# Substitutions in a minibinder for a cyclin-dependent kinases regulatory subunit

Our target is the cyclin-dependent kinases regulatory subunit from Tremellomycetes.

Here is its sequence: MSKKTFTAEERRRAIEQFSPKIFYSDRYSDDEWEYRHVILPKQLWKFVPSGVLPEETWRSLGIRQSPGWEMYMRHGPEPHVLLFRRPKDYDLLNPPLSSGARAARRANLQQQLQAQQAH

And here is our starting minibinder, 67 residues long: GLLDRYGFPSPEALAAFLAEFLGNPAQRRRLSEETQREFERIYREVGARVRDPDAVRRRFEAAAARQ

The two are predicted to dock like this:
Amino acid sequence: MSKKTFTAEERRRAIEQFSPKIFYSDRYSDDEWEYRHVILPKQLWKFVPSGVLPEETWRSLGIRQSPGWEMYMRHGPEPHVLLFRRPKDYDLLNPPLSSGARAARRANLQQQLQAQQAH
Amino acid sequence: GLLDRYGFPSPEALAAFLAEFLGNPAQRRRLSEETQREFERIYREVGARVRDPDAVRRRFEAAAARQ
């Protein structure tokens, strides 16, 4: 990377072009958690902020996965490998109807046309 | 320790991560050769610590089959 800065338009175009190349692992688990990792293509690496990312931030990179996943770790030597986990009983504790209804209602405001929830 | 470096709570979780990653050539290609060798070394080391090595092997094989 010759530069650390980029415009919002450059970021948007790169995400639009390269988000289809994002790799999503299958899920794996221990007794308490489901895990999954996501591998970003090289063309997106410069747009990734440091550290563990909040949900809104990693979704803004074009990552699309169901509700409940939290990024909990980042592989330091390969920072484009993002690690996620979710409680194994997530769907039992968070039935899709109630979760979806709340998410949809929150997303439906003002300049975003009030009516749309897009996850 | 090894678990602390990767933030995994157990040898089983770390082994599952590595089995999923290393079993799939498409995932392996996304790593530098140096990191790939490091993952392979860690995978062998953590394999001695898991309660059910056959489960880890099956995950590796499942990841390979998804090609």

Every structure and binding effect you meet here is predicted by computation rather than measured.

## F8I

Introducing F8I into the binder lowers its predicted affinity for the target. Phe8 sits in a binder loop and rests against Met73 and Leu83 on the target's strands. With isoleucine, the binder cannot be placed reliably, so we have no new contacts to inspect. A branched side chain may cover this hydrophobic patch less well than a ring. The starting design remains our parent sequence, the one we build on.

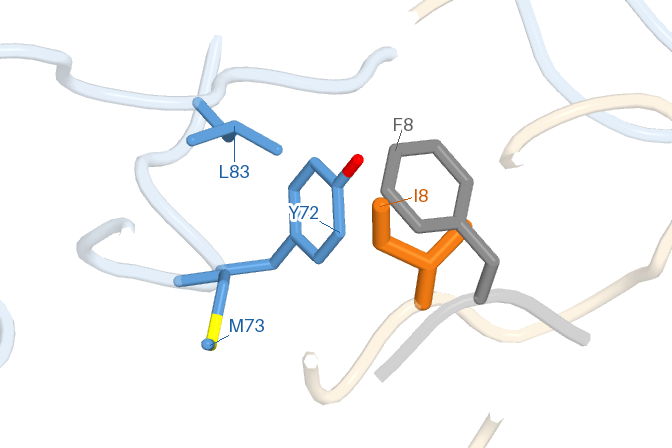
F8I beside target Tyr72, Met73 and Leu83, with the old side chain gray, the new one orange and target residues blue. These views use one predicted model apiece and draw its polar contacts as dashes; the text goes by what most predictions agree on, which may be fewer bonds.

## F8A

Once F8A is in the sequence, affinity is expected to be lower. Again, no dependable complex emerges. Alanine offers only a methyl group, presumably too little to span target Met73 and Leu83, so we keep Phe8.

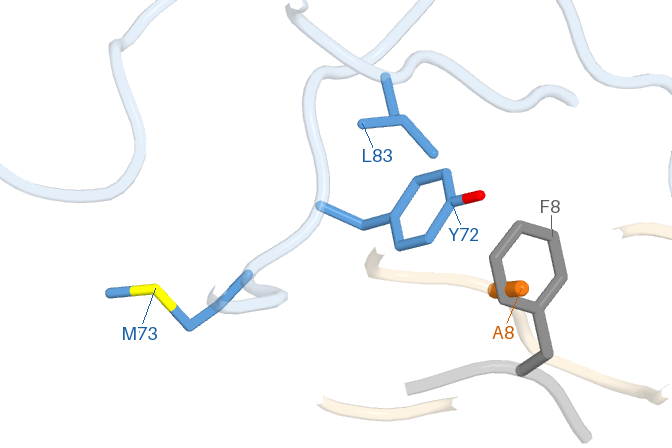
F8A near target Tyr72, Met73 and Leu83.

## G7V and Q27Y

Against the target, the G7V/Q27Y form is predicted to perform far worse than the parent sequence. The binder's loop residue Gly7 grazes target Met73, while its Gln27, in helix 2, lies against target Phe23 and Ile39 and hydrogen-bonds to His37. Both substitutions add bulk and could crowd the interface, but the mutant's placement is uncertain and we cannot separate their effects.

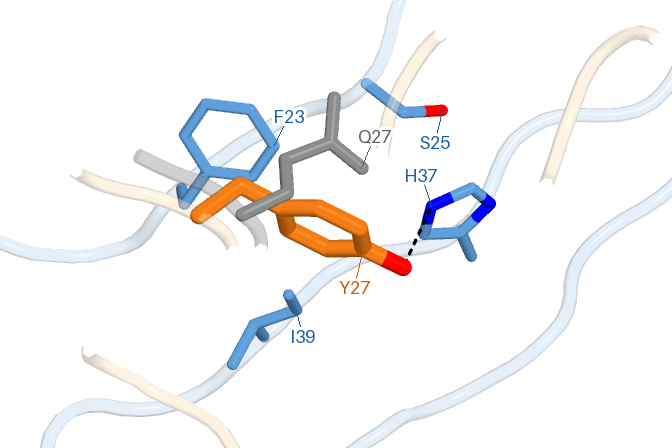
Q27Y with target Phe23, Ser25, His37 and Ile39.

## L31V

For the L31V mutant, computed affinity is higher than for the parent sequence. Leucine and valine in this binder loop both lean on target Glu78. Elsewhere, binder Ser10 gains a hydrogen bond to target Asp30. Perhaps the shorter side chain lets the binder settle differently, though the local contact doesn't explain the gain. We carry L31V forward.

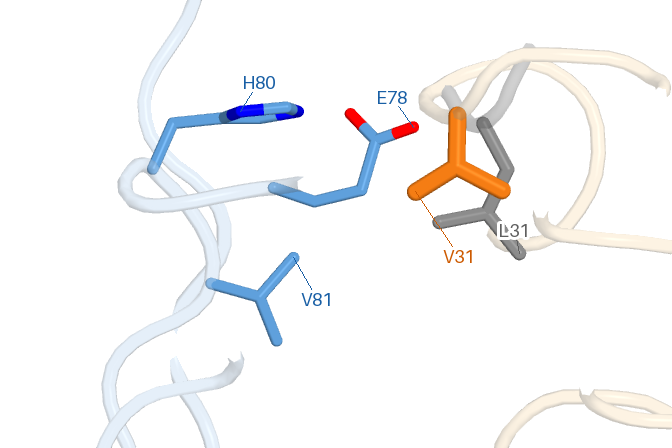
L31V beside target Glu78, His80 and Val81.

## A16G and Q27E

Together, A16G and Q27E are predicted to leave the binder holding the target more tightly. In binder helix 1, Ala16 rests on target Tyr28, whereas glycine only brushes it. Binder Glu27 preserves glutamine's contacts with target Phe23 and Ile39 and its hydrogen bond to His37, and now nestles against that histidine too. Binder Glu12 also meets target Asp30. This mutant alone can't divide the credit, and both substitutions join the parent sequence.

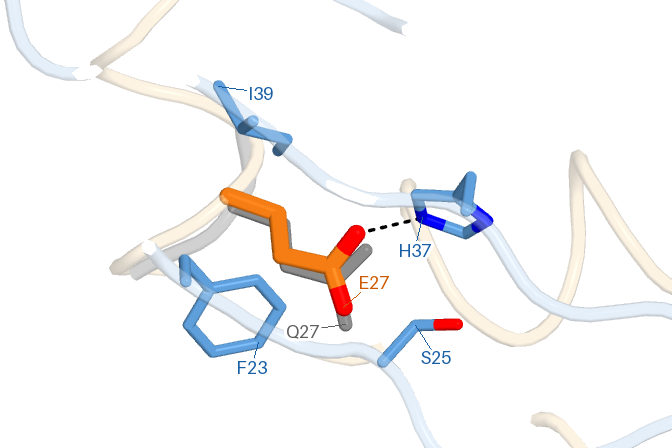
Q27E among target Phe23, Ser25, His37 and Ile39.

## P9S, F21L and R51E

Introducing P9S, F21L and R51E sharply lowers predicted affinity. The binder's loop residue Pro9 lies against target Tyr35 and Tyr72; serine instead hydrogen-bonds to Tyr35. Binder Phe21, in helix 1, covers target His37 and Ile39, while leucine just skims His37. In another binder loop, Arg51 gives up its salt bridge to target Asp31. The whole binder shifts, and its Phe8 leaves target Met73. We keep none of the three.

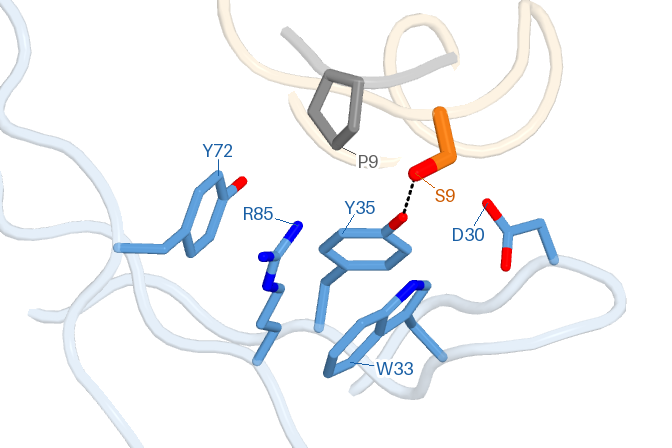
P9S with target Asp30, Trp33, Tyr35, Tyr72 and Arg85.

## G16A, E20Y and F39L

Once G16A, E20Y and F39L are in place, affinity is expected to be much lower. In the parent sequence, Gly16 sits lightly by target Tyr28, and Phe39, in helix 3, meets target His75. Binder Glu20, in helix 1, fits among target Ser25, Asp26, Tyr28 and His37, hydrogen-bonding to the Asp26 backbone. The mutant yields no trustworthy arrangement, so we can't tell which of these sites suffers.

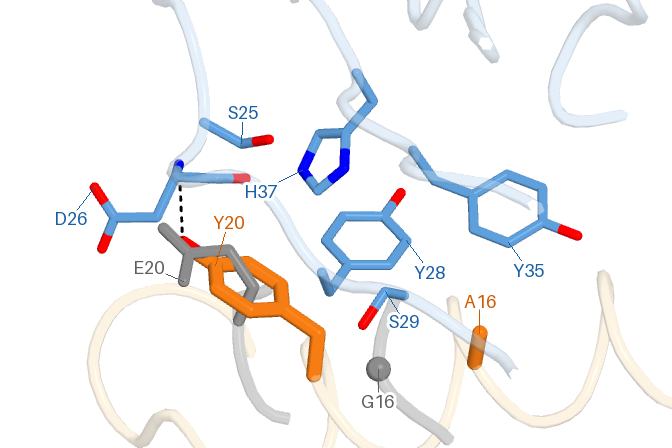
E20Y and G16A near target Ser25, Asp26, Tyr28, Ser29, Tyr35 and His37.

## F21W

The F21W form performs far worse than the parent sequence in the predictions. Tryptophan gives up phenylalanine's packing against target His37 and Ile39 for glancing contacts with Glu78 and Val81. Binder Arg30 and Ser32 also lose their backbone hydrogen bonds to target His80 and Glu78, respectively. The larger ring seems to fit poorly and unsettle its neighbours.

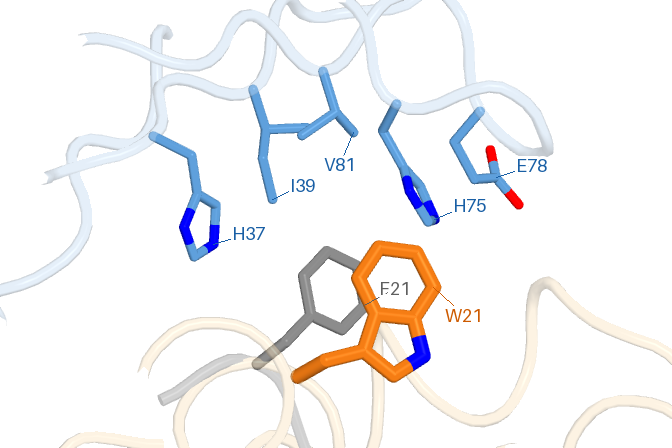
F21W with target His37, Ile39, His75, Glu78 and Val81.

## F8N and F21W

For the F8N/F21W mutant, modelled affinity is far below that of the parent sequence. The binder's polar Asn8 finds no lasting partner where phenylalanine meets target Met73 and Leu83, and its Trp21 hardly reaches target His37. Since F21W is already very costly alone, we can't say how much asparagine adds.

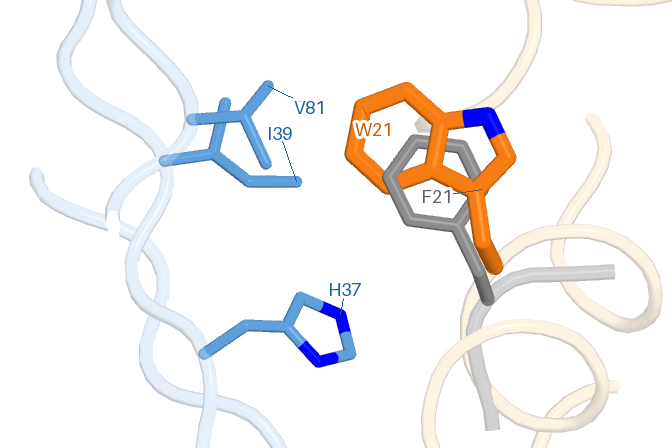
F21W beside target His37, Ile39 and Val81.

## E20H and R59Y

E20H with R59Y is predicted to leave the binder attached much less tightly. In the parent sequence, Arg59 in helix 4 forms a salt bridge with target Asp26 and a hydrogen bond to the backbone of target Arg27. Binder Glu20 engages the same loop. The mutant's position is unresolved, but tyrosine cannot supply arginine's charge, and altering both partners may loosen the hold on this loop.

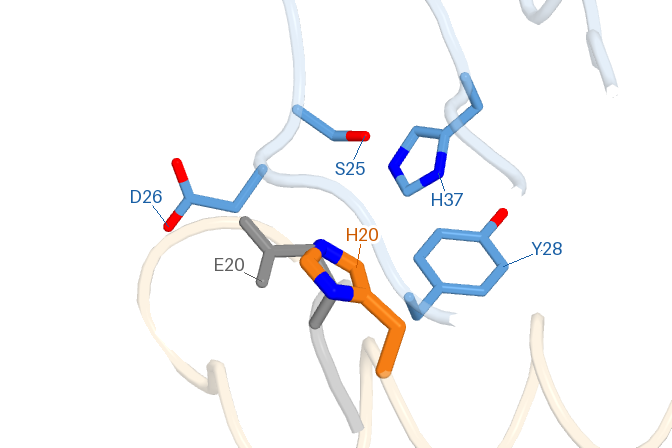
E20H among target Ser25, Asp26, Tyr28 and His37.

## A13L, E20M and N24S

Introducing A13L, E20M and N24S greatly lowers computed affinity. In binder helix 1, Leu13 adds target Asp30 to alanine's contact with Tyr35, while Met20 retains only target Tyr28 from glutamate's partners. Binder loop position 24 brushes target Phe23 either way. New contacts appear elsewhere, but binder Phe8, Pro9 and Ser10 lose interactions with target Met73, Tyr72 and Asp30, respectively. Possibly the bulkier Leu13 displaces that nearby binder loop, though no mutant tests it alone.

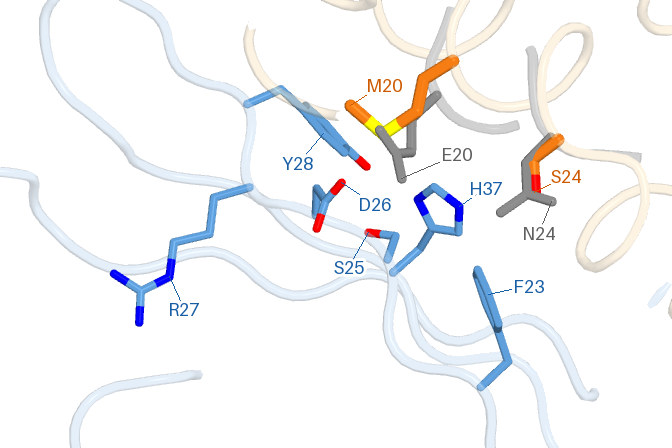
E20M and N24S with target Phe23, Ser25, Asp26, Arg27, Tyr28 and His37.

## G16A

Once G16A alone is in the sequence, predicted affinity is much lower. Alanine restores fuller contact with target Tyr28, yet binder Pro9 comes away from target Tyr72, and binder Ser10 and Glu12 no longer rest on target Asp30. A single methyl group may prop helix 1 away from the surface. That suggests glycine matters to the earlier gain from A16G with Q27E, and Gly16 stays.

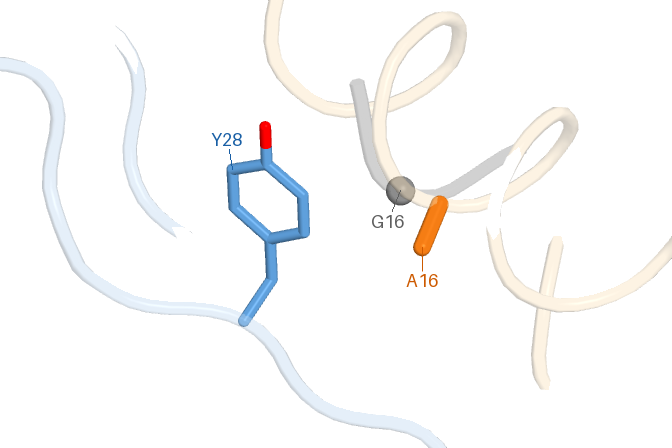
G16A next to target Tyr28.

## F21Q and F39Y

Against the target, the F21Q/F39Y form is expected to do worse than the parent sequence. Where binder Phe39 simply rests on target His75, tyrosine hydrogen-bonds to both His75 and Glu78. But binder Gln21 keeps only a faint touch on target Ile39, and binder Phe8 loses target Met73. The new polar bonds and some added contacts elsewhere apparently don't repay the lost packing.

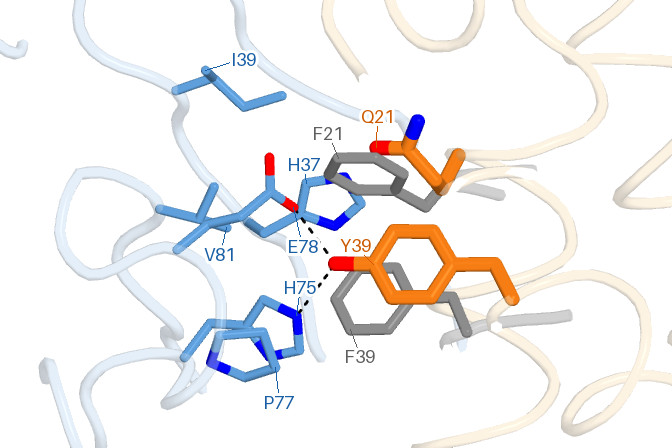
F39Y and F21Q near target His37, Ile39, His75, Pro77, Glu78 and Val81.

## F21L and R51E

For the F21L/R51E mutant, computed affinity is far lower than for the parent sequence. Binder Leu21 only grazes phenylalanine's partners, target His37 and Ile39. Binder Glu51 replaces the salt bridge to target Asp31 with a potentially repelling negative charge, and the binder shifts again. So this pair is damaging even without P9S, although its two members remain entangled.

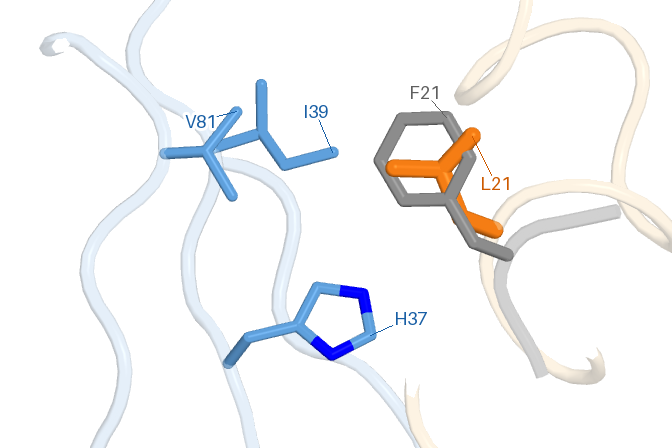
F21L beside target His37, Ile39 and Val81.

## Y6R, V31G and R51Y

The prediction is that Y6R, V31G and R51Y leave the binder gripping far less tightly. Three binder loop contacts disappear: Tyr6 with target His75, Val31 with target Glu78, and Arg51 with target Asp31. None of the replacements finds a stable partner, and binder Arg30 loses its backbone hydrogen bond to target His80. Any of these losses could contribute, and the parent sequence stands.

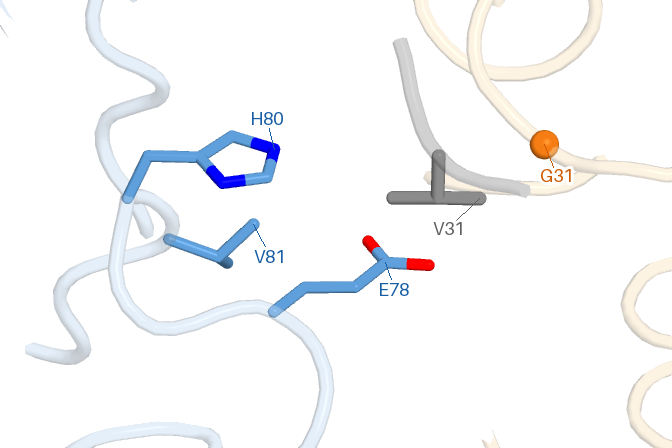
V31G with target Glu78, His80 and Val81.

## E20L, F21L and E33P

Introducing E20L, F21L and E33P raises the binder's predicted affinity. Binder Leu20 lacks glutamate's hydrogen bond but still lies against target Asp26, Tyr28 and His37. Binder Leu21 trades packing against target His37 and Ile39 for light touches on His37 and Val81. Position 33, in binder helix 3, makes no lasting contact before or after.

The contacts, mostly losses, don't explain this gain. Leucine may relieve repulsion near target Asp26, though methionine, also neutral, appears in a much poorer mutant, so shape or accompanying substitutions would have to matter. Proline might steady the start of its helix. All three enter the parent sequence. With F21L tolerated here, R51E becomes the likelier culprit in their earlier pairing.

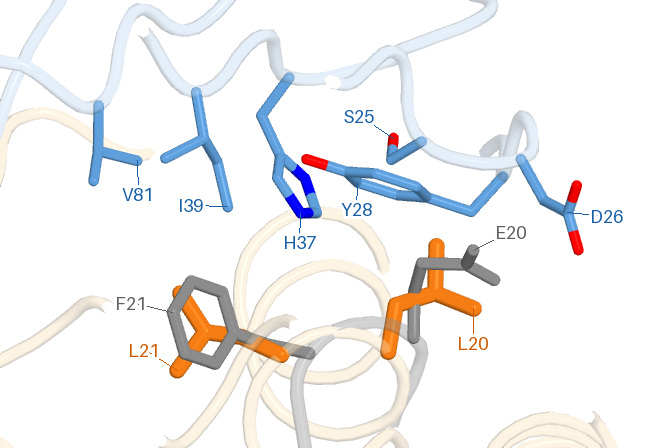
E20L and F21L among target Ser25, Asp26, Tyr28, His37, Ile39 and Val81.

## F8V and L20Y

Once F8V and L20Y are in the sequence, expected affinity is far lower. Binder Phe8 covers target Met73 and Leu83, and binder Leu20 fits against target Asp26, Tyr28 and His37; with both replaced, no convincing complex emerges. Valine may be too small and tyrosine too bulky, which would agree with earlier mutants. We keep neither.

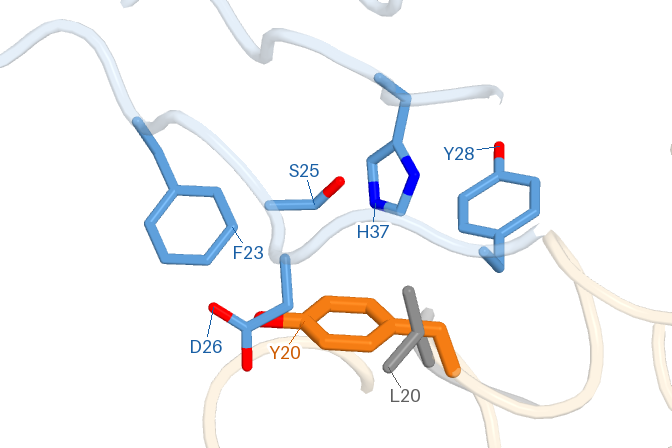
L20Y with target Phe23, Ser25, Asp26, Tyr28 and His37.

## The resulting design

Our best design overall carries A16G, E20L, F21L, Q27E, L31V and E33P. It is predicted to bind far better than the starting design, with a confidently modelled interface.

Here is its sequence: GLLDRYGFPSPEALAGFLALLLGNPAERRRVSPETQREFERIYREVGARVRDPDAVRRRFEAAAARQ

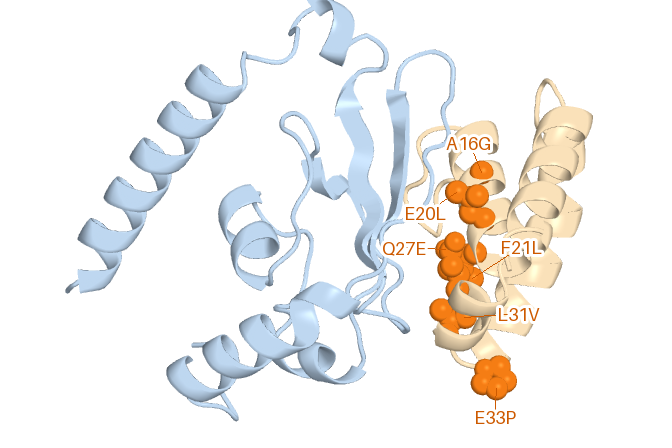
The whole final complex, with the target pale blue, the binder pale orange and side chains that differ from the start as orange spheres.

So what does this target want? The predictions favor hydrophobic cover for its strands. Binder Phe8 lies over target Met73 and Leu83, where neither isoleucine nor alanine serves as well. Binder Pro9 and Ala13 meet target Tyr35, and binder Phe17, never varied, spans target Tyr28, His37, Val81 and Leu83. Along binder helix 1, the predictions prefer glycine at 16, and leucines at 20 and 21 in the company of Pro33.

Around that core, the favored design supplies polar partners. Binder Arg51 and Arg66 pair with target Asp31 and Asp26, respectively. Hydrogen bonds link binder Ser10 to target Asp30, binder Glu27 to target His37, and binder Ser32 and Thr35 to target Glu78. Beside that glutamate, binder position 31 does better with valine than leucine, while the binder's aromatic Tyr6 and Phe39 rest against target His75.

The predictions argue against shrinking binder Phe8, adding even a methyl group at 16, or putting tryptophan at 21. More tentatively, because those substitutions come only in combinations, they disfavor aromatic rings at binder positions 20 and 27 and the loss of arginine at 51 or 59.